# Side-chain swaps in a minibinder against a Streptomyces DUF4265 protein

The target was a DUF4265 domain-containing protein from Streptomyces.

Target sequence: MSYSLGLCKFVDGELVPPDMDVVEAVLAPYGAVPGKATADGMEFWIRADDGGEAELCVSGDMVGVERPALGEIRGVIAELADRIGAGVLTPRGTFLFREDSRSHLPEGMENDSVFVSEITREALEDVEARTAN

Starting binder: KISKRRYRDFVIIRFLIQIYQLKRKSKKNKNIKKKKDEVLNELRDFAYDLLNELDDDDDDDDEEIDTSNPKYSLKNISKIFKSIIERYLN

Backbone model:
């Protein structure tokens, strides 16, 4: 059983919206249809090469990720987070950020974060496997 | 449009973000610092009311939440969380 993730970018301690041109460019190879919007935000269905799927919703200043399958789709999610400069936030209170995001986080968030030079599938899977402590 | 479990996860994530924003703003704003516990309680109460509404039913089903409904819109939820802190900024 997987949980949903939030891809959240911080600049000078503030959550900021992602660059939608980058989001669409990263997701296009995985079946995303550019520019589709709904009342709740912009939705993307993506499918990785191994057939794993995820649904993403950009609702204001967060990219929400639903039902991420195990496998290659987590690499796509990691690539997206890395390319937009966002961290990965879990509902368990453990976070994953690039090292160069450290100075941008709200004070205290670094204590609950794992920092990496690049957000990769492996880094994402490692954070998901960790227990909060 | 999303399952109750998945909707709950997004509410929790948004709540967590606001906790860190409260900490940050309490160091920069005297009114927020003075009323930090009240603001925290409002954030918690709003999150708990949403989560309890989702879990009040006896159904274990993957019942879907219609996020196009303004009541459950994640965009509107984010605005409400943010407004709770903003009321104390002056």
């Amino acid at each position: 059983m997987s949980y949903s993730l939030g891809l959240c970018k911080f600049v000078d301690g503030e959550l900021v919206p992602p660059d939608m041109d980058v989001v669409e460019a990263v997701l296009a190879p995985y079946g995303a249809v550019p520019g589709k919007a709904t009342a709740d935000g912009m939705e993307f269905w993506i499918r990785a090469d191994d057939g794993g799927e995820a649904e993403l919703c950009v609702s204001g200043d967060m990219v929400g990720v639903e039902r991420p399958a195990l496998g290659e789709i987590r690499g796509v999610i990691a690539e997206l987070a890395d390319r937009i400069g966002a961290g990965v936030l879990t509902p368990r209170g453990t976070f994953l950020f690039r090292e160069d995001s450290r100075s941008h986080l709200p004070e205290g968030m670094e204590n609950d974060s794992v920092f990496v030079s690049e957000i990769t599938r492996e880094a994402l899977e490692d954070v998901e496997a960790r227990t909060a402590n | 449009k999303i399952s109750k479990r998945r909707y709950r996860d997004f509410v929790i994530i948004r709540f967590l973000i606001q906790i860190y924003q409260l900490k940050r703003k309490s160091k920069k704003n005297k009114n927020i610092k003075k009323k930090k516990d009240e603001v925290l309680n409002e954030l918690r109460d709003f999150a708990y009311d949403l989560l309890n509404e989702l879990d009040d039913d006896d159904d274990d089903d993957d019942e879907e939440i219609d996020t196009s409904n303004p009541k459950y819109s994640l965009k509107n939820i984010s605005k409400i969380f943010k407004s709770i802190i903003e009321r104390y900024l002056n």

All structures and binding outcomes here were predicted by computation, not measured.

## R14F + R24T

In the binder's first helix, R14 hydrogen-bonded to target S59 and leaned on M62, while R24 touched target G13 and P106 and formed a salt bridge with E14. The prediction was that R14F + R24T, if tested, should come out about level with the starting binder, which remained the working design. F14 still reached target M62, T24 bonded to the backbone of target E107, and binder K25 paired with E14, perhaps offsetting the losses.

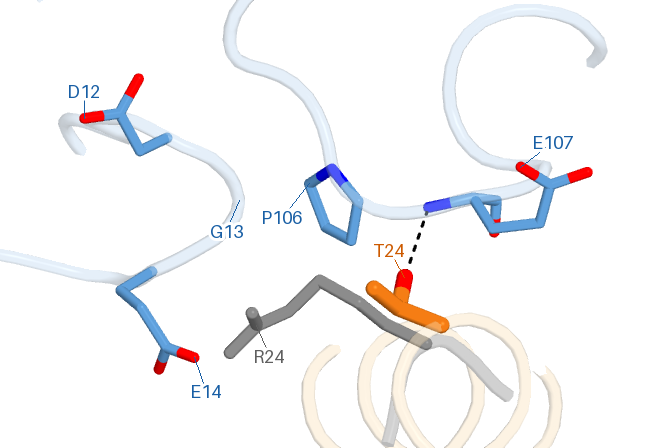
R24T, with the old side chain in gray, the new one in orange, and target residues including G13, E14 and E107 in blue. Throughout, dashed lines are the polar contacts of just the one model drawn; some don't hold up in repeat predictions, and the text doesn't count them.

## I12M + R24H

Binder I12 rested on target P91, and R24 on target G13, E14 and P106. As modeled, I12M + R24H appeared to leave binding essentially unaffected and was not kept. M12 stayed on P91, H24 bonded to the backbone of target E107, and binder K25 again picked up E14. The arginine seemed replaceable.

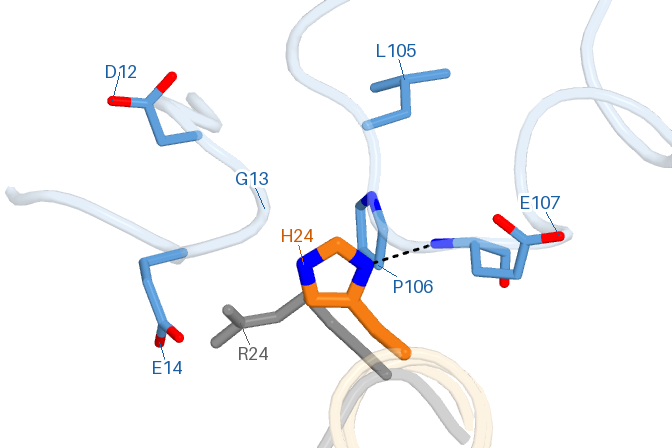
R24H beside target G13, E14, P106 and E107.

## D9F + Y20D

Binder D9 bonded to the backbone of target S4 and touched P91; Y20 lay against target F95, P106, G108 and M109 and hydrogen-bonded to D112. Placed in the working design, D9F + Y20D seemed highly unfavorable to predicted binding and was dropped. The binder could not be positioned reliably, leaving no contacts to interpret. Plausibly, aspartate suited neither the tyrosine's largely nonpolar surroundings nor the acidic D112, though D9F may also have hurt.

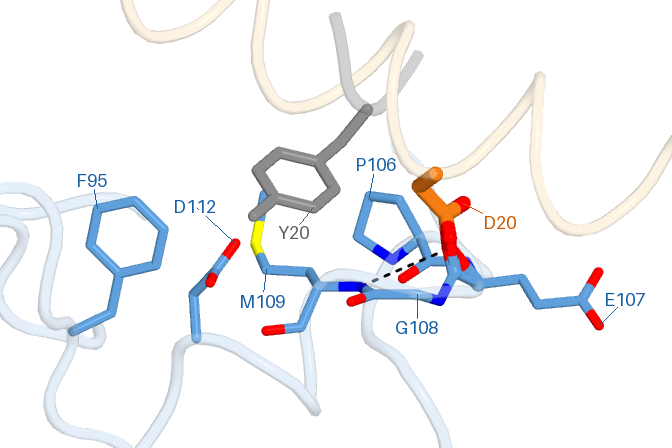
Y20D with target F95, P106, M109 and D112.

## R6M + F10L

Binder R6 pressed against target R67, another positive charge, and binder F10 covered target S4, G64, V65 and E66. When introduced, R6M + F10L greatly improved predicted binding, and this mutant became the working design.

M6 now lay along target G64, V65 and E66, while L10 touched G64. The binder's N-terminus also found new partners, K1 bonding through its backbone to target E43 and I2 moving onto target C57. Relief of charge repulsion probably helped, and the smaller leucine may have made room for methionine, but neither swap was tried alone.

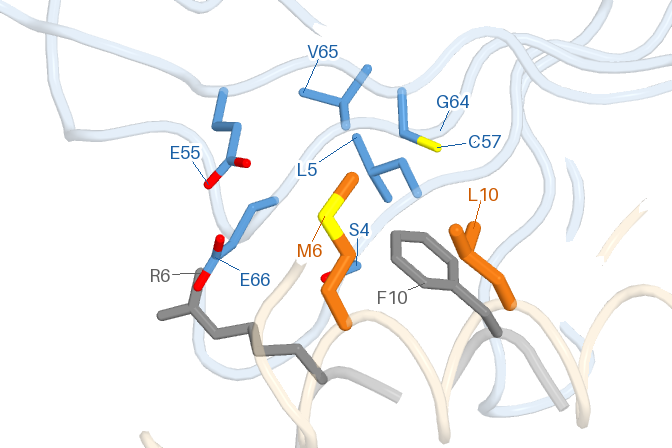
R6M + F10L against target G64, V65 and E66.

## R5M + D9A

Binder R5 also sat against target R67, while D9 touched target Y3, S4 and P91. Mutant R5M + D9A showed sharply diminished predicted binding and was discarded. Both new side chains only grazed the target, and binder I13 lost target L5 and T90. Losing the aspartate's packing and its bond to the S4 backbone may have outweighed any relief of repulsion.

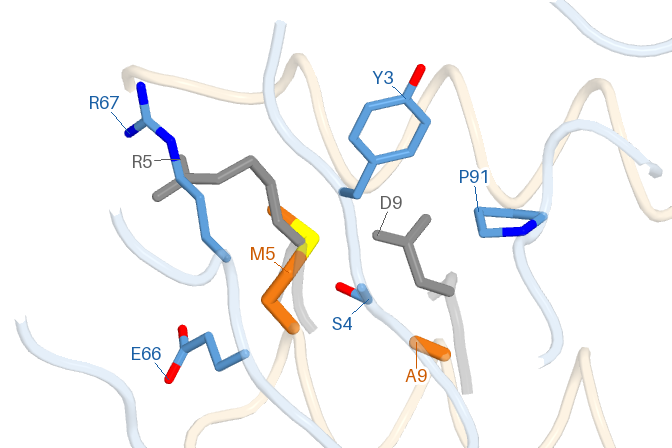
R5M + D9A near target S4, R67 and P91.

## M6Q + S73E

Binder M6 lay on target G64, V65 and E66, and S73, in a binder loop, hydrogen-bonded to target D40. Grafting M6Q + S73E onto the working design loosened its predicted grip, so neither swap was kept. Q6 shifted to target E66 and R67, the N-terminus lost target E43 and C57, and E73 put a negative charge beside D40. Either poorer nonpolar packing or repulsion could have been responsible.

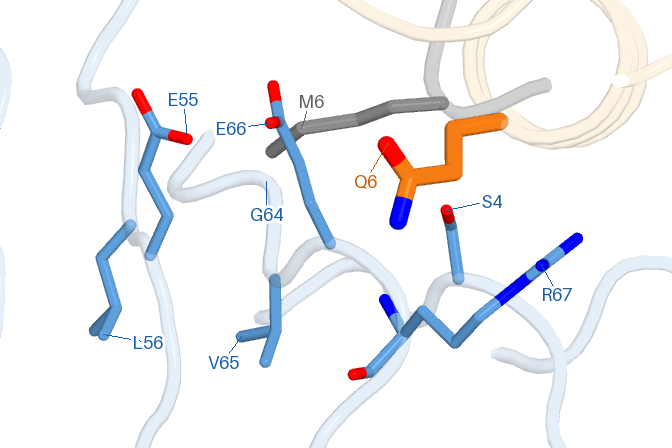
M6Q beside target G64, V65, E66 and R67.

## I17V + R24T

Binder I17 touched target F10 and L89, while R24 bonded to the backbone of target D12 and G13 and paired with E14. If tested, I17V + R24T was expected to come out ahead, and it became the working design. V17 retained only target F10, T24 bonded to the backbone of target E107, and binder K23 and K75 gained contacts with target E107 and S59, respectively. Smaller side chains may have let the binder settle differently, although R24T had brought no gain alongside R14F.

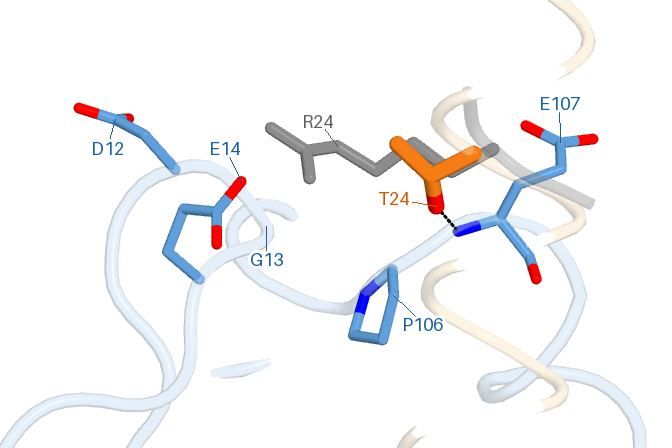
R24T among target D12, G13, E14 and E107.

## M6Q + K82H

Binder M6 covered the target strand from G64 to E66, and K82, in the binder's third helix, formed a salt bridge with target D61. In the model, M6Q + K82H appeared to impair binding and was set aside. H82 made no lasting contact. Q6 found hydrogen bonds to target S4 and R67 but again left G64 and V65, suggesting that polar bonds were a poor exchange for methionine's packing.

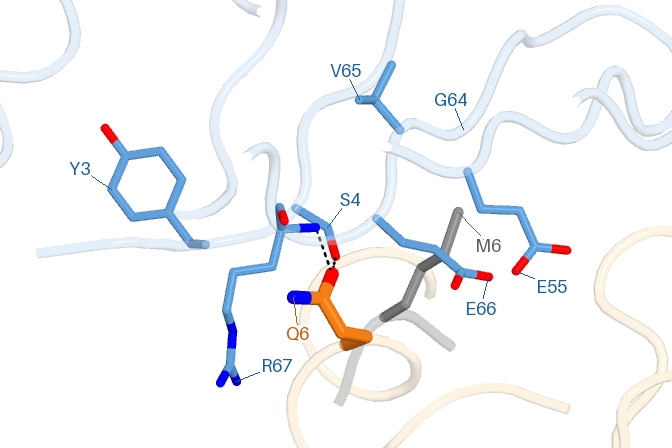
M6Q with target S4, G64, V65 and R67.

## L16V + Y20L

Binder L16 spanned target P91 and F95, next to where Y20 met target F95, P106, G108, M109 and D112. L16V + Y20L seemed strongly unfavorable to computed binding and was rejected. V16 reached only F95, and L20 only F95 and M109. Hydrophobic character was apparently insufficient without the reach of the original side chains or the tyrosine's hydroxyl.

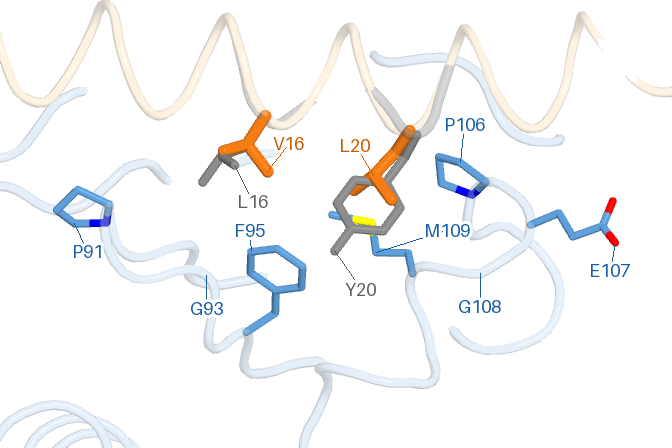
L16V + Y20L against target P91, F95, P106 and M109.

## K27N + S73M

Binder K27 formed a salt bridge with target E107, and S73 bonded to target D40. Introducing K27N + S73M severely impaired predicted binding, and the working design stood. N27 still hydrogen-bonded to E107, but M73 had no stable partner and binder T67 lost D40. The cost may have come from both the missing charge pair and a disturbed loop.

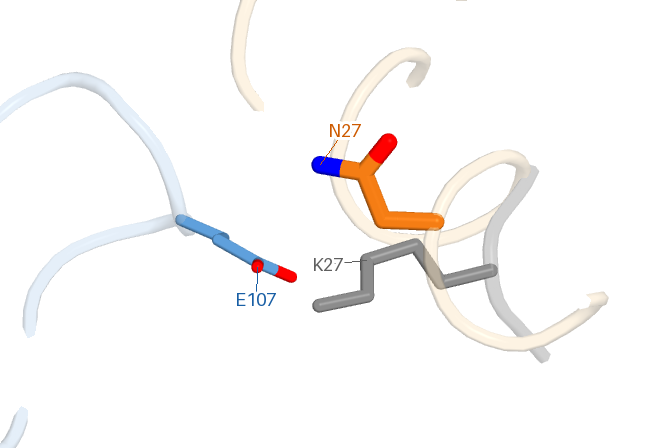
K27N beside target E107.

## S73G + K82R

Binder S73 and K82 engaged target D40 and D61, respectively. Mutant S73G + K82R roughly preserved predicted binding but was not adopted. G73 and R82 merely brushed those partners, so neither the serine's hydrogen bond nor the salt bridge looked essential. That made M6Q the likelier cause of the loss with M6Q + K82H.

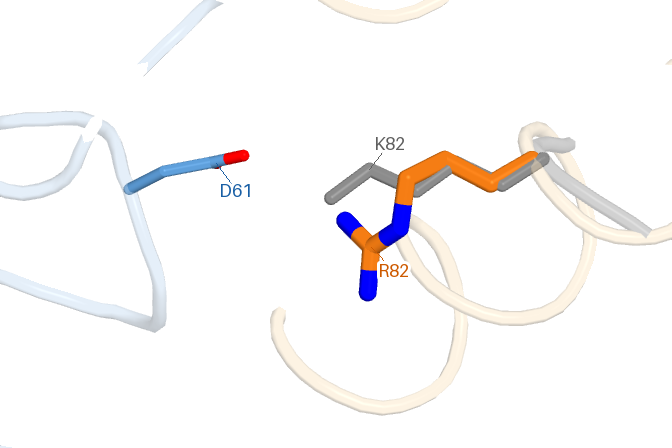
K82R beside target D61.

## D9E + S73P

Binder D9 nestled against target Y3, S4 and P91, and S73 held target D40. Grafting on D9E + S73P greatly loosened the modeled grip, and the pair was dropped. E9 kept the aspartate's contacts and added a bond to S4, whereas P73 had no steady contact and binder L74 and K75 lost their backbone bonds to D40. Proline, which restricts backbone geometry, was the likelier culprit.

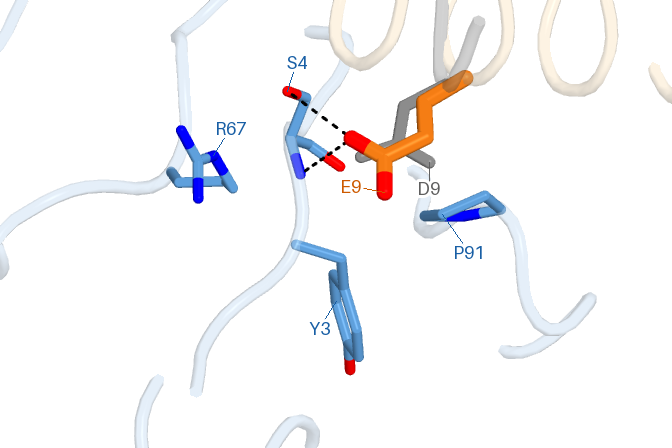
D9E against target Y3, S4 and P91.

## Y20H + L74E

Binder Y20 covered the patch around target F95 and bonded to D112; L74 touched target S59 and bonded through its backbone to D40. Y20H + L74E was expected to finish far behind the working design if tested, and was not kept. H20 bonded to the backbone of target E107 and M109 but lost F95 and D112. E74 kept the backbone bond while bringing an acid against D40, so either swap could have been costly.

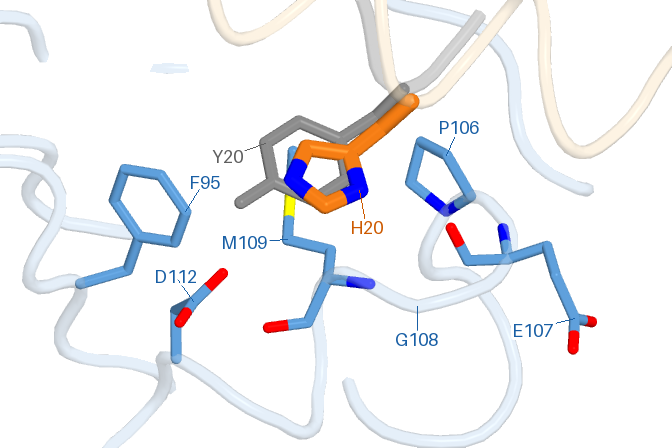
Y20H among target F95, E107, M109 and D112.

## R14Q + K27L

Binder R14 bonded to the backbone of target S59 and leaned on M62, while K27 paired with target E107. When modeled, R14Q + K27L appeared to weaken binding and was discarded. Q14 scarcely reached M62, and L27 touched E107 without a compensating charge. Since R14F had been tolerated earlier, lost M62 packing or the lost salt bridge seemed a better explanation than the missing hydrogen bond.

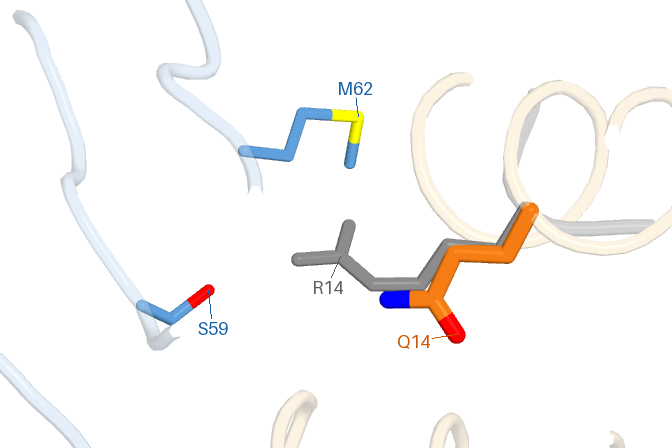
R14Q near target S59 and M62.

## S73H + L74I

Binder S73 and L74 both bonded to target D40, with L74 also touching S59. In the working design, S73H + L74I seemed very unfavorable to predicted binding and was rejected. H73 touched D40 without the hydrogen bond, and I74 kept the leucine's contacts. Given that glycine had been tolerated at 73, the contacts did not explain so large a loss.

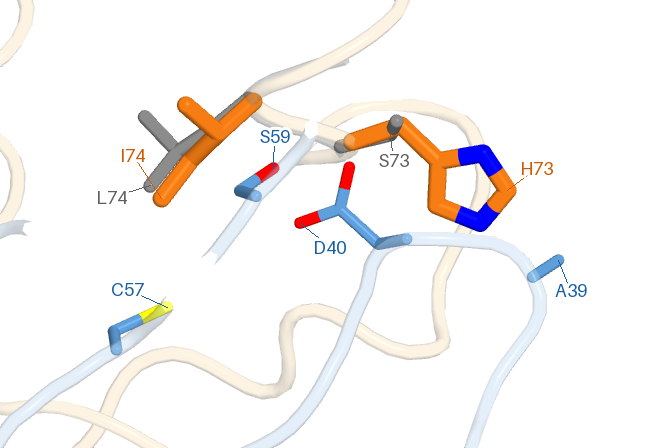
S73H + L74I beside target D40 and S59.

## M6R + T24N

Binder M6 rested on target G64, V65 and E66, and T24 bonded to the backbone of target E107. Once introduced, M6R + T24N greatly impaired predicted binding and was dropped. R6 returned to target R67, the N-terminus lost target E43 and C57, and N24 only touched target P106. Renewed repulsion and lost strand packing fitted the earlier results at position 6, though T24N may have contributed.

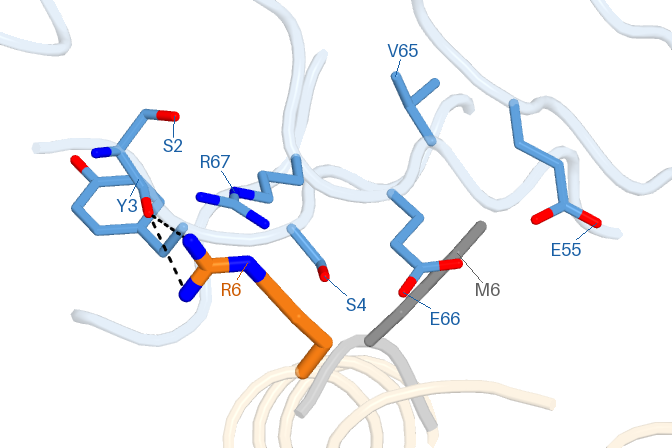
M6R near target S4, E66 and R67.

## R6M + F10L + I17V + R24T

The best design carried these four swaps and was predicted to bind far better than the starting binder, with a confidently modeled interface.

Final sequence: KISKRMYRDLVIIRFLVQIYQLKTKSKKNKNIKKKKDEVLNELRDFAYDLLNELDDDDDDDDEEIDTSNPKYSLKNISKIFKSIIERYLN

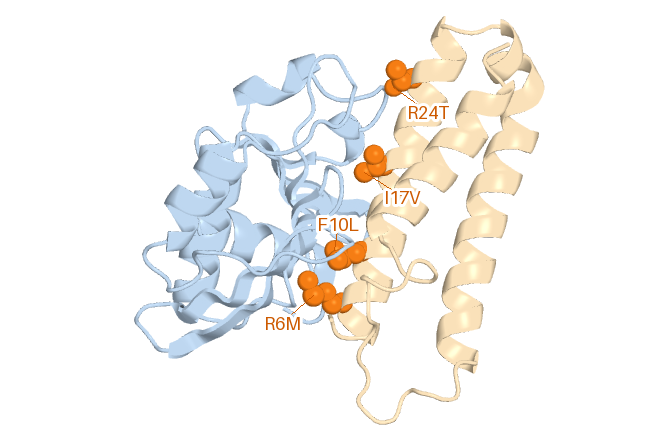
The final complex, with the target in pale blue, the binder in pale orange and the swapped side chains as orange spheres.

The predictions favored a first helix that presented a largely nonpolar face to the target's strands. At one end, that meant methionine at binder position 6, paired with leucine at 10, over target G64 to E66; mutants putting glutamine or arginine in the methionine's place lost ground. In the middle, binder I13, which was never varied, sat among target L5, M62, L89, T90 and P91, and L16 bridged target P91 and F95. Further along, tyrosine at 20 combined ring packing on F95 with a bond to target D112. Every mutant replacing it fared far worse, though each carried a second swap.

Around that core, the models preferred an acid at binder position 9 able to bond to target S4, a side chain at 14 large enough to rest on target M62, and lysine at 27 opposite target E107. Valine at 17 and threonine at 24 helped as a pair. Near target D40, they favored a small residue at binder position 73, serine or glycine, with the backbone bonds from binder L74 and K75 intact. The things to avoid appeared to be bulk or proline in that loop, acids beside target D40, and a positive charge at binder position 6 facing target R67.